The starting design is a 67-residue minibinder that lays two helices against its target, a glyoxalase/fosfomycin resistance/dioxygenase domain-containing protein. All structures and outcomes described here are computed predictions, and binding has not been measured.

Target sequence: MAKLTTYISSGDARAQAEFYTNALGGEIHSVMTYGDHGDAPEELKDKVLHLNMTAAGVTFLMSDHSHEPLQPGNAIHINLEFATEEEAHDAFAKLGEGGQVTQPLIPAFWGALFGIVVDKYGIPWMITTEPKQPQE

Starting design: SQAAKEFMLMLLHMKHDGLAGLYRLYRRKYKNARGREEARKAAKMMRDLERAMRKALRQIEEVEAQN

Predicted structure:
Amino acid sequence: MAKLTTYISSGDARAQAEFYTNALGGEIHSVMTYGDHGDAPEELKDKVLHLNMTAAGVTFLMSDHSHEPLQPGNAIHINLEFATEEEAHDAFAKLGEGGQVTQPLIPAFWGALFGIVVDKYGIPWMITTEPKQPQE
Amino acid sequence: SQAAKEFMLMLLHMKHDGLAGLYRLYRRKYKNARGREEARKAAKMMRDLERAMRKALRQIEEVEAQN
């Protein structure tokens, strides 16, 4: 059985990680740079080799990507399901700062909020709530 | 501990791979340089990256040899 962990290539992993902890709650657990444990060119010594964080109770890993332009694409979304509508609205609004809402966070026909936002780093997110139990 | 050793090896391999990618980028910059100053900066970066890559490989060997 495998475990899935999100690994994000970033142009500024420290700033992106701080953005997520502010938007979703959580903390940055560790940051290792190219300059740690040996030589690195001066221009690269502070670039992030490996960053470990928690946001919305989920682990995210990041590294600075500097040898090719980043192309986040539109085929994969990170889906977060929140226990409450208040949490979902708060996360959706904060993730959308400097980004673009592609589908507003509103009730869907299956009894949960659903919305899509692309954050300012180009990462697409789906935000939802737990489906309500069938009730009249 | 063995877990700490494996984590350090992972980091060193990631560092080496990242430096190798940057080396290839600066090799392209060197080939595409439009003047002597750009070529000189790219060549210097390539040399610094080669030095850092060699050190990362030595560190991998040193960590693998630890008990």

On helix 1, Phe7 and Leu11 cover Met32 in a target strand, with Leu11 also reaching target His50. Binder Met8, Lys15, Leu19, Leu22, Leu25 and Arg28 meet target loops, including Tyr34, His37 and the stretch from Ser66 to Glu68. Helix 2 follows the target loop from His37 to Glu43. Each design is made from, and compared with, the best so far, called the template.

## Design 1: L49F

L49F gives a poorer predicted binder than the starting design. Binder Leu49, on helix 2, rests against target Pro41, whereas the mutant cannot be placed on the target with confidence. The rigid phenyl ring may be too bulky beside this loop.

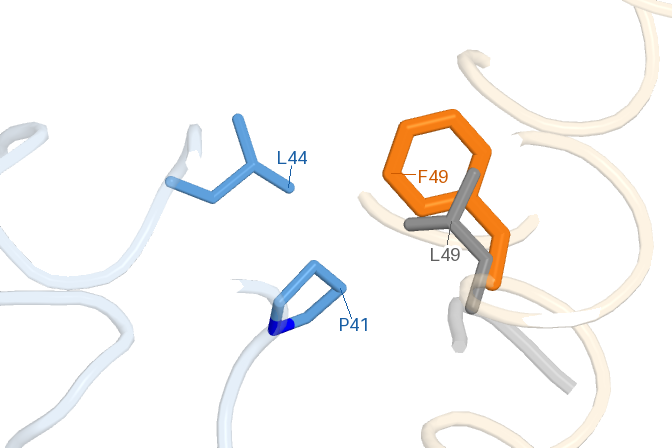
L49F is shown beside target Pro41 and Leu44, with the old side chain gray, the new one orange and target residues blue. Dashes in these pictures mark polar contacts in a single prediction; the text follows the consensus of the predictions, so the two can differ.

## Design 2: G18L/D48I

Predicted binding is reduced with G18L/D48I. In the template, Gly18 on helix 1 grazes target Tyr34, and Asp48 on helix 2 lies against target Pro41. No reliable complex emerges for the mutant. A side chain at position 18 could obstruct the approach of helix 1, but the two effects cannot be separated.

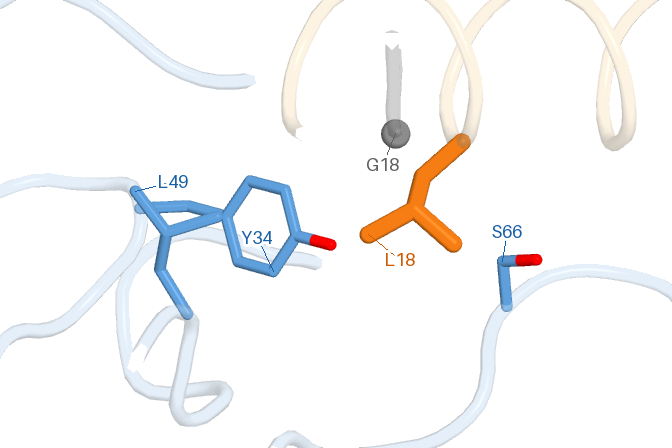
G18L is shown with target Tyr34, Leu49 and Ser66.

## Design 3: M10R/M14I

M10R/M14I is computed to be unfavorable. Both helix 1 methionines lightly touch the target strands, Met10 at His50 and Met14 at Tyr7, Leu49 and His50. The mutant's placement is uncertain, so contacts cannot show whether the added charge or the branched isoleucine is responsible.

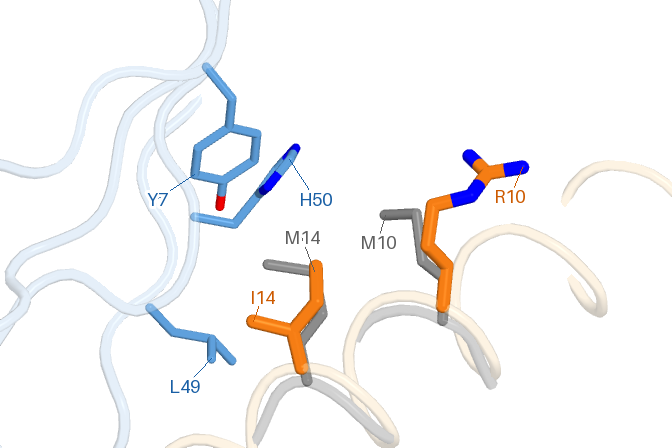
M10R/M14I is shown with target Tyr7, Leu49 and His50.

## Design 4: L11I

With L11I, predicted binding is essentially unchanged, and the template keeps leucine. Either side chain at this helix 1 position sits against target Met32 and His50, suggesting that the patch tolerates different branching when size and hydrophobicity are preserved.

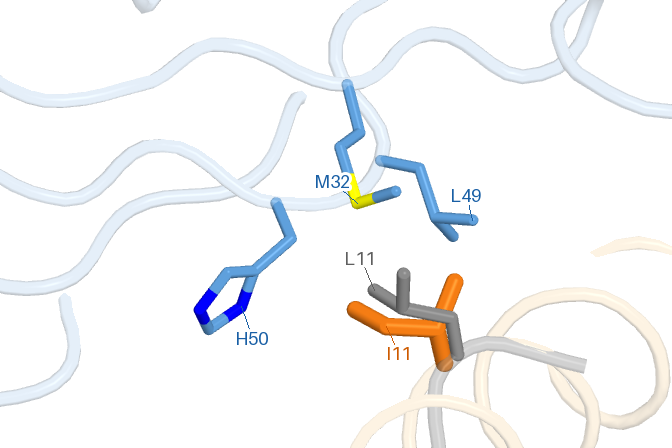
L11I is shown with target Met32, Leu49 and His50.

## Design 5: L22Y

L22Y yields a much better predicted binder and becomes the template. Leu22 on helix 1 contacts target Leu44, Ser66 and His67. Tyrosine maintains the packing against Leu44 and His67 and forms a hydrogen bond to Ser66. Elsewhere, binder Arg28 gains a hydrogen bond to the backbone of target His67, and binder Met45 reaches target Leu44. A broad ring with a polar tip appears well suited to this partly polar site between two loops.

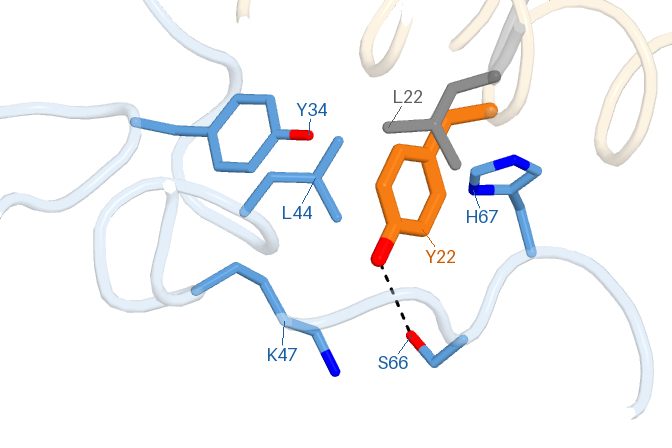
L22Y is shown with target Tyr34, Leu44, Lys47, Ser66 and His67.

## Design 6: L49F/A52R

L49F/A52R is computed to be strongly unfavorable. On the template's helix 2, Leu49 meets target Pro41, while Ala52 skims the target loop from Asp39 to Pro41. The mutant has no dependable binding position. Enlarging both residues may crowd the loop, outweighing any attraction between arginine and Asp39.

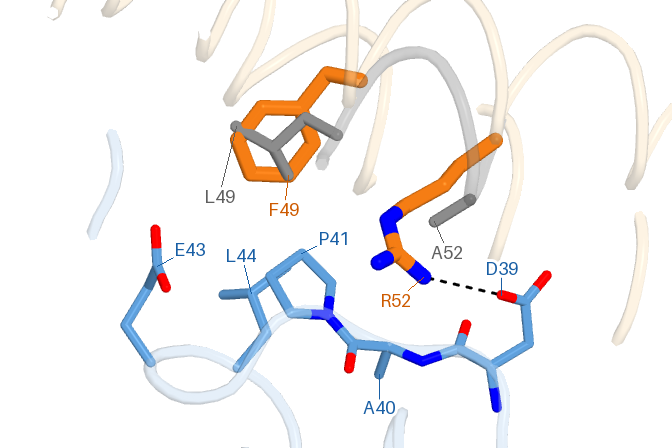
L49F/A52R is shown with target Asp39, Ala40, Pro41, Glu43 and Leu44.

## Design 7: G21S

G21S reduces predicted binding. Gly21 on helix 1 brushes target His67, and serine instead brushes Ser66. Neighboring binder Tyr22 trades its hydrogen bond to Ser66 for simple packing and loses His67, while binder Phe7 loses target Met32. Even a small side chain here seems to disturb the seating of the helix.

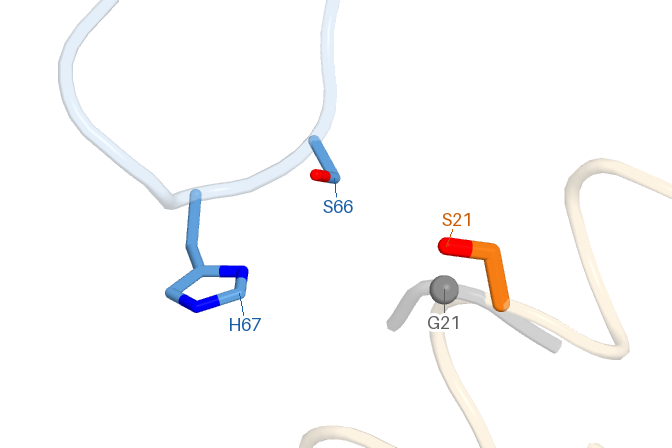
G21S is shown with target Ser66 and His67.

## Design 8: F7N/Y22R

The F7N/Y22R design is a much poorer predicted binder. Phe7 covers target Met32 and His50, whereas asparagine holds no stable contact. Arg22 forms a salt bridge with target Glu43, touches Leu44 and hydrogen bonds to the Ser66 backbone, but lacks tyrosine's packing on His67. Binder Arg28 also loses its bond to the target His67 backbone. The new polar contacts apparently cannot make up for removing both rings, though each mutation's share is unknown.

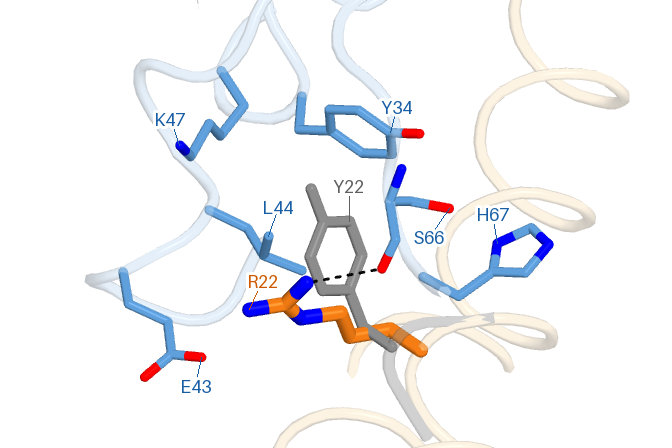
Y22R is shown with target residues including Glu43, Leu44, Ser66 and His67.

## Design 9: L19V

L19V is computed to be unfavorable. Both leucine and valine contact target Tyr34 from helix 1. Elsewhere, binder Tyr22 gains target Lys47, and binder Met45 loses target Leu44. These shifts offer no clear explanation, although the shorter valine may cover the ring less well and is generally less suited to a helix.

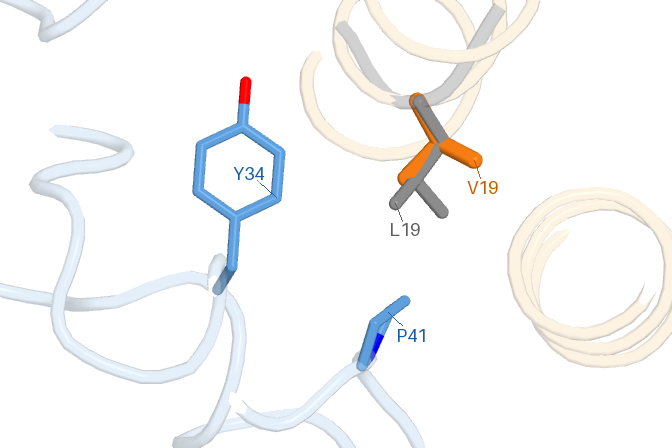
L19V is shown with target Tyr34 and Pro41.

## Design 10: D48H/K55A

Predicted binding is improved with D48H/K55A, and both helix 2 mutations enter the template. His48 keeps aspartate's contact with target Pro41 and adds a hydrogen bond to target Asp39. Ala55 gives up lysine's packing against Asp39. Replacing a negative charge with a hydrogen bond donor beside this acidic loop is a plausible source of the gain, but neither mutation is tested alone.

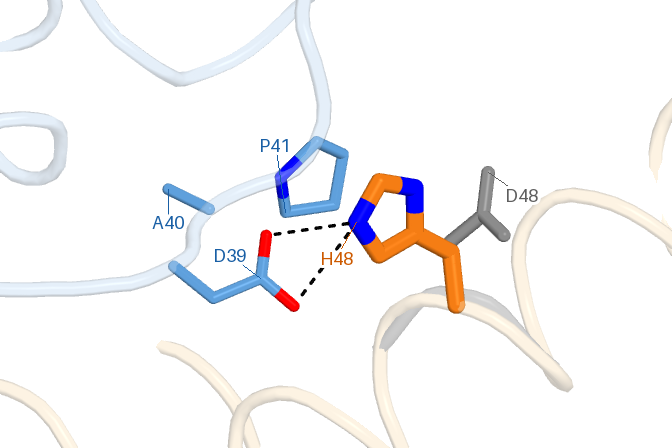
D48H is shown with target Asp39, Ala40 and Pro41.

## Design 11: F7K/L25I

F7K/L25I sharply reduces predicted binding. Lys7 fails to maintain phenylalanine's contacts with target Met32 and His50. Ile25 meets target His67 as leucine does, but binder Tyr22 loses both His67 and its hydrogen bond to target Ser66. Both ends of the helix 1 interface appear weakened, so either mutation could contribute.

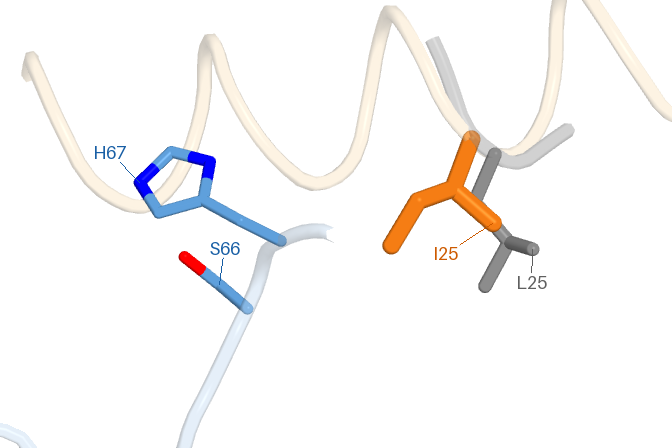
L25I is shown with target Ser66 and His67.

## Design 12: M14Q/L19V

M14Q/L19V makes a far poorer predicted binder. Gln14 retains methionine's contact with target Leu49 and adds hydrogen bonds to that residue's backbone and to target Tyr7. Val19 still meets target Tyr34, while binder Ala52 loses target Asp39. L19V is already unfavorable on an earlier template, and glutamine may add a penalty if its new bonds do not repay the cost of shedding water.

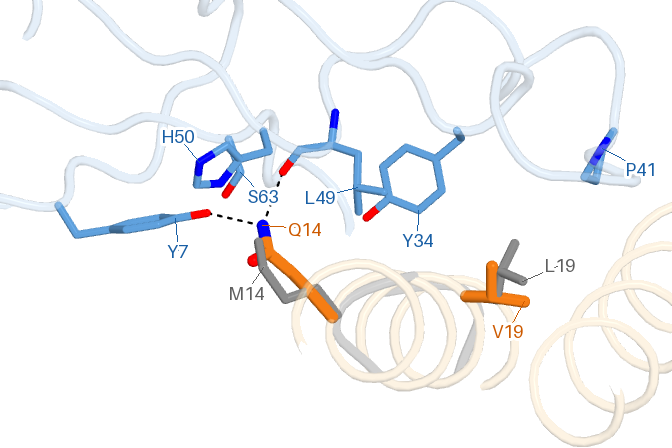
M14Q/L19V is shown with target residues including Tyr7, Tyr34 and Leu49.

## Design 13: L11G

L11G is computed to be highly unfavorable. The template's Leu11 lies against target Met32, Leu49 and His50, while glycine only grazes the first two. Binder Met14 picks up target His50 as binder Phe7 loses it. Removing the side chain probably leaves a gap in the hydrophobic patch and may also loosen helix 1.

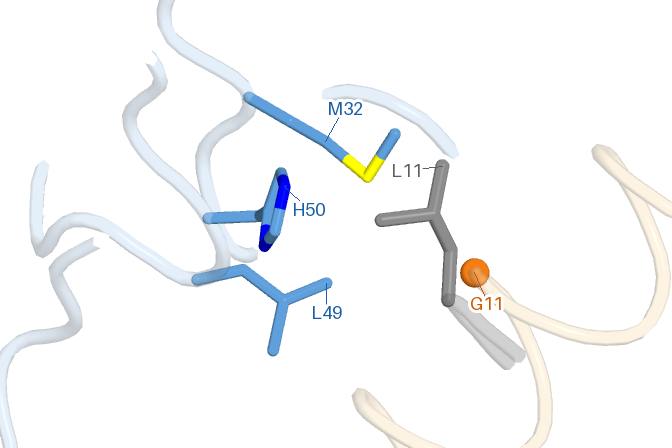
L11G is shown with target Met32, Leu49 and His50.

## Design 14: Y22L/H48E

With Y22L/H48E, predicted binding is greatly reduced. Leu22 still touches target Leu44, Ser66 and His67, but tyrosine's hydrogen bond to Ser66 and contact with Lys47 disappear. Glu48 stays on target Pro41, loses histidine's bond to Asp39 and brings a negative charge near target Glu43. Lost hydrogen bonds and charge repulsion probably both contribute.

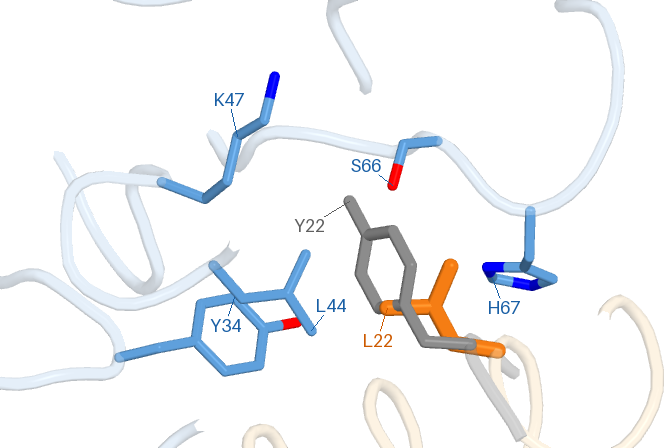
Y22L is shown with target Tyr34, Leu44, Lys47, Ser66 and His67.

## Design 15: Y22R

Y22R alone gives a much poorer predicted binder. Tyr22 contacts target Leu44, Lys47 and His67 and hydrogen bonds to Ser66, whereas the arginine mutant has no well-defined placement. Because binder Phe7 is intact here, the loss traces to position 22, where a flexible, charged chain seems a poor substitute for the ring.

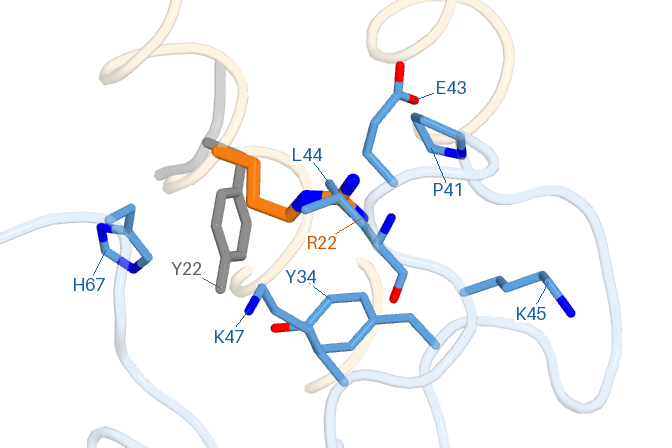
Y22R is laid onto the template's pose, with target residues including Glu43, Leu44, Lys47 and His67.

## Design 16: A55D/V63L

A55D/V63L is computed to be favorable, and both helix 2 mutations are carried forward. Ala55 has no persistent target contact, while Asp55 rests against target Asp39 and hydrogen bonds to its backbone. That bond may outweigh repulsion between the two acids. Neither valine nor leucine at position 63 steadily touches the target, but leucine could help by stabilizing the helix, so the credit remains unassigned.

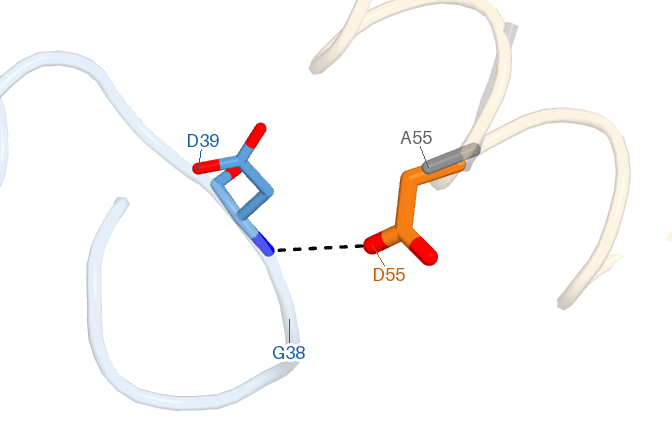
A55D is shown with target Gly38 and Asp39.

## Design 17: L11S/A52K

Predicted binding is strongly reduced by L11S/A52K. In the template, Leu11 covers target Met32, Leu49 and His50, and Ala52 sits against target Asp39. The mutant cannot be positioned reliably. Serine may underfill the strand patch while lysine crowds the loop, but the effects are not isolated.

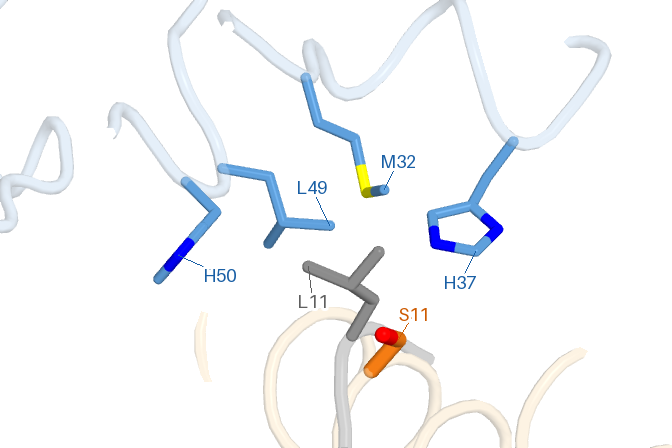
L11S is shown with target Met32, His37, Leu49 and His50.

## Design 18: A52M

The A52M design is a poorer predicted binder. Methionine exchanges alanine's contact with target Asp39 for Ala40 and Pro41, and binder His48 gains a bond to the Asp39 backbone. On helix 1, however, Met8 loses target His37, and Leu11 and Met14 lose target Leu49. Extra bulk on helix 2 may shift the binder enough to loosen the other helix's packing.

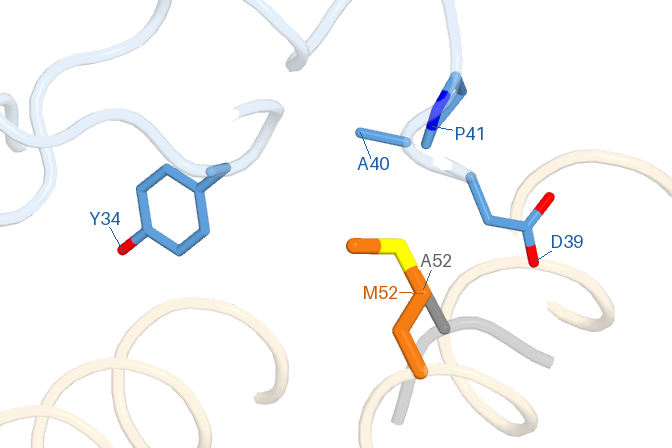
A52M is shown with target Tyr34, Asp39, Ala40 and Pro41.

## Design 19: L11F

L11F is computed to be unfavorable. Phenylalanine keeps leucine's contacts with target Met32 and Leu49 and extends to Asp36 and His37, but leaves His50. Binder Phe7 also loses target His50, although binder Met14 gains it. The ring seems too large to occupy the patch without rearranging its neighbors.

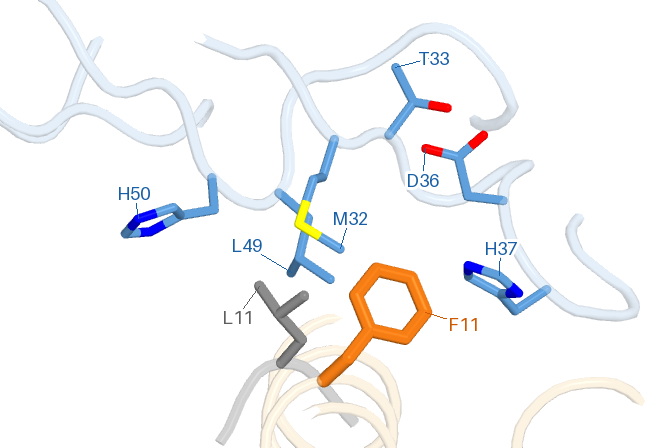
L11F is shown with target Met32, Thr33, Asp36, His37, Leu49 and His50.

## The resulting design and the target's preferences

Design 16 is the best overall. It carries L22Y/D48H/K55D/V63L relative to the starting design and is a much better predicted binder, with a confidently modelled interface.

Final sequence: SQAAKEFMLMLLHMKHDGLAGYYRLYRRKYKNARGREEARKAAKMMRHLERAMRDALRQIEELEAQN

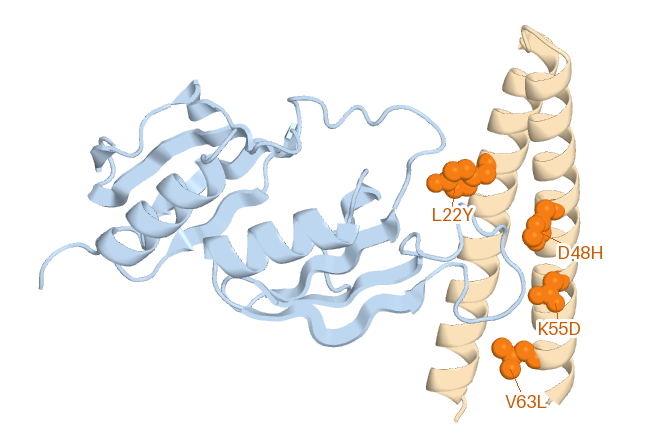
The whole final complex is shown with the target pale blue, the binder pale orange and the side chains that differ from the start as orange spheres.

On helix 1, the predictions favor a hydrophobic face against target Met32, Leu49 and His50. Position 11 needs a medium aliphatic side chain, with leucine and isoleucine comparable, phenylalanine poorer and glycine much poorer. Phe7 and Met14 complete this face, although their replacements are tested only in pairs. Further along, the preferred residues are leucine at 19 against target Tyr34, glycine at 21 and especially tyrosine at 22, which packs between target loops and hydrogen bonds to Ser66. Binder Lys15, never varied, bonds to the target backbone at Tyr34, His37 and Asp39.

On helix 2, the predictions favor a close fit to the acidic target loop around Asp39 and Pro41, with leucine at 49 and a small alanine at 52. Binder His48 and Asp55 supply hydrogen bonds to target Asp39, though each arrives with a second mutation. Changes to avoid for predicted binding are added bulk at binder positions 21, 49 and 52, leucine or arginine at 22 and, less certainly, an acid at 48 or polar residues at 7 and 14.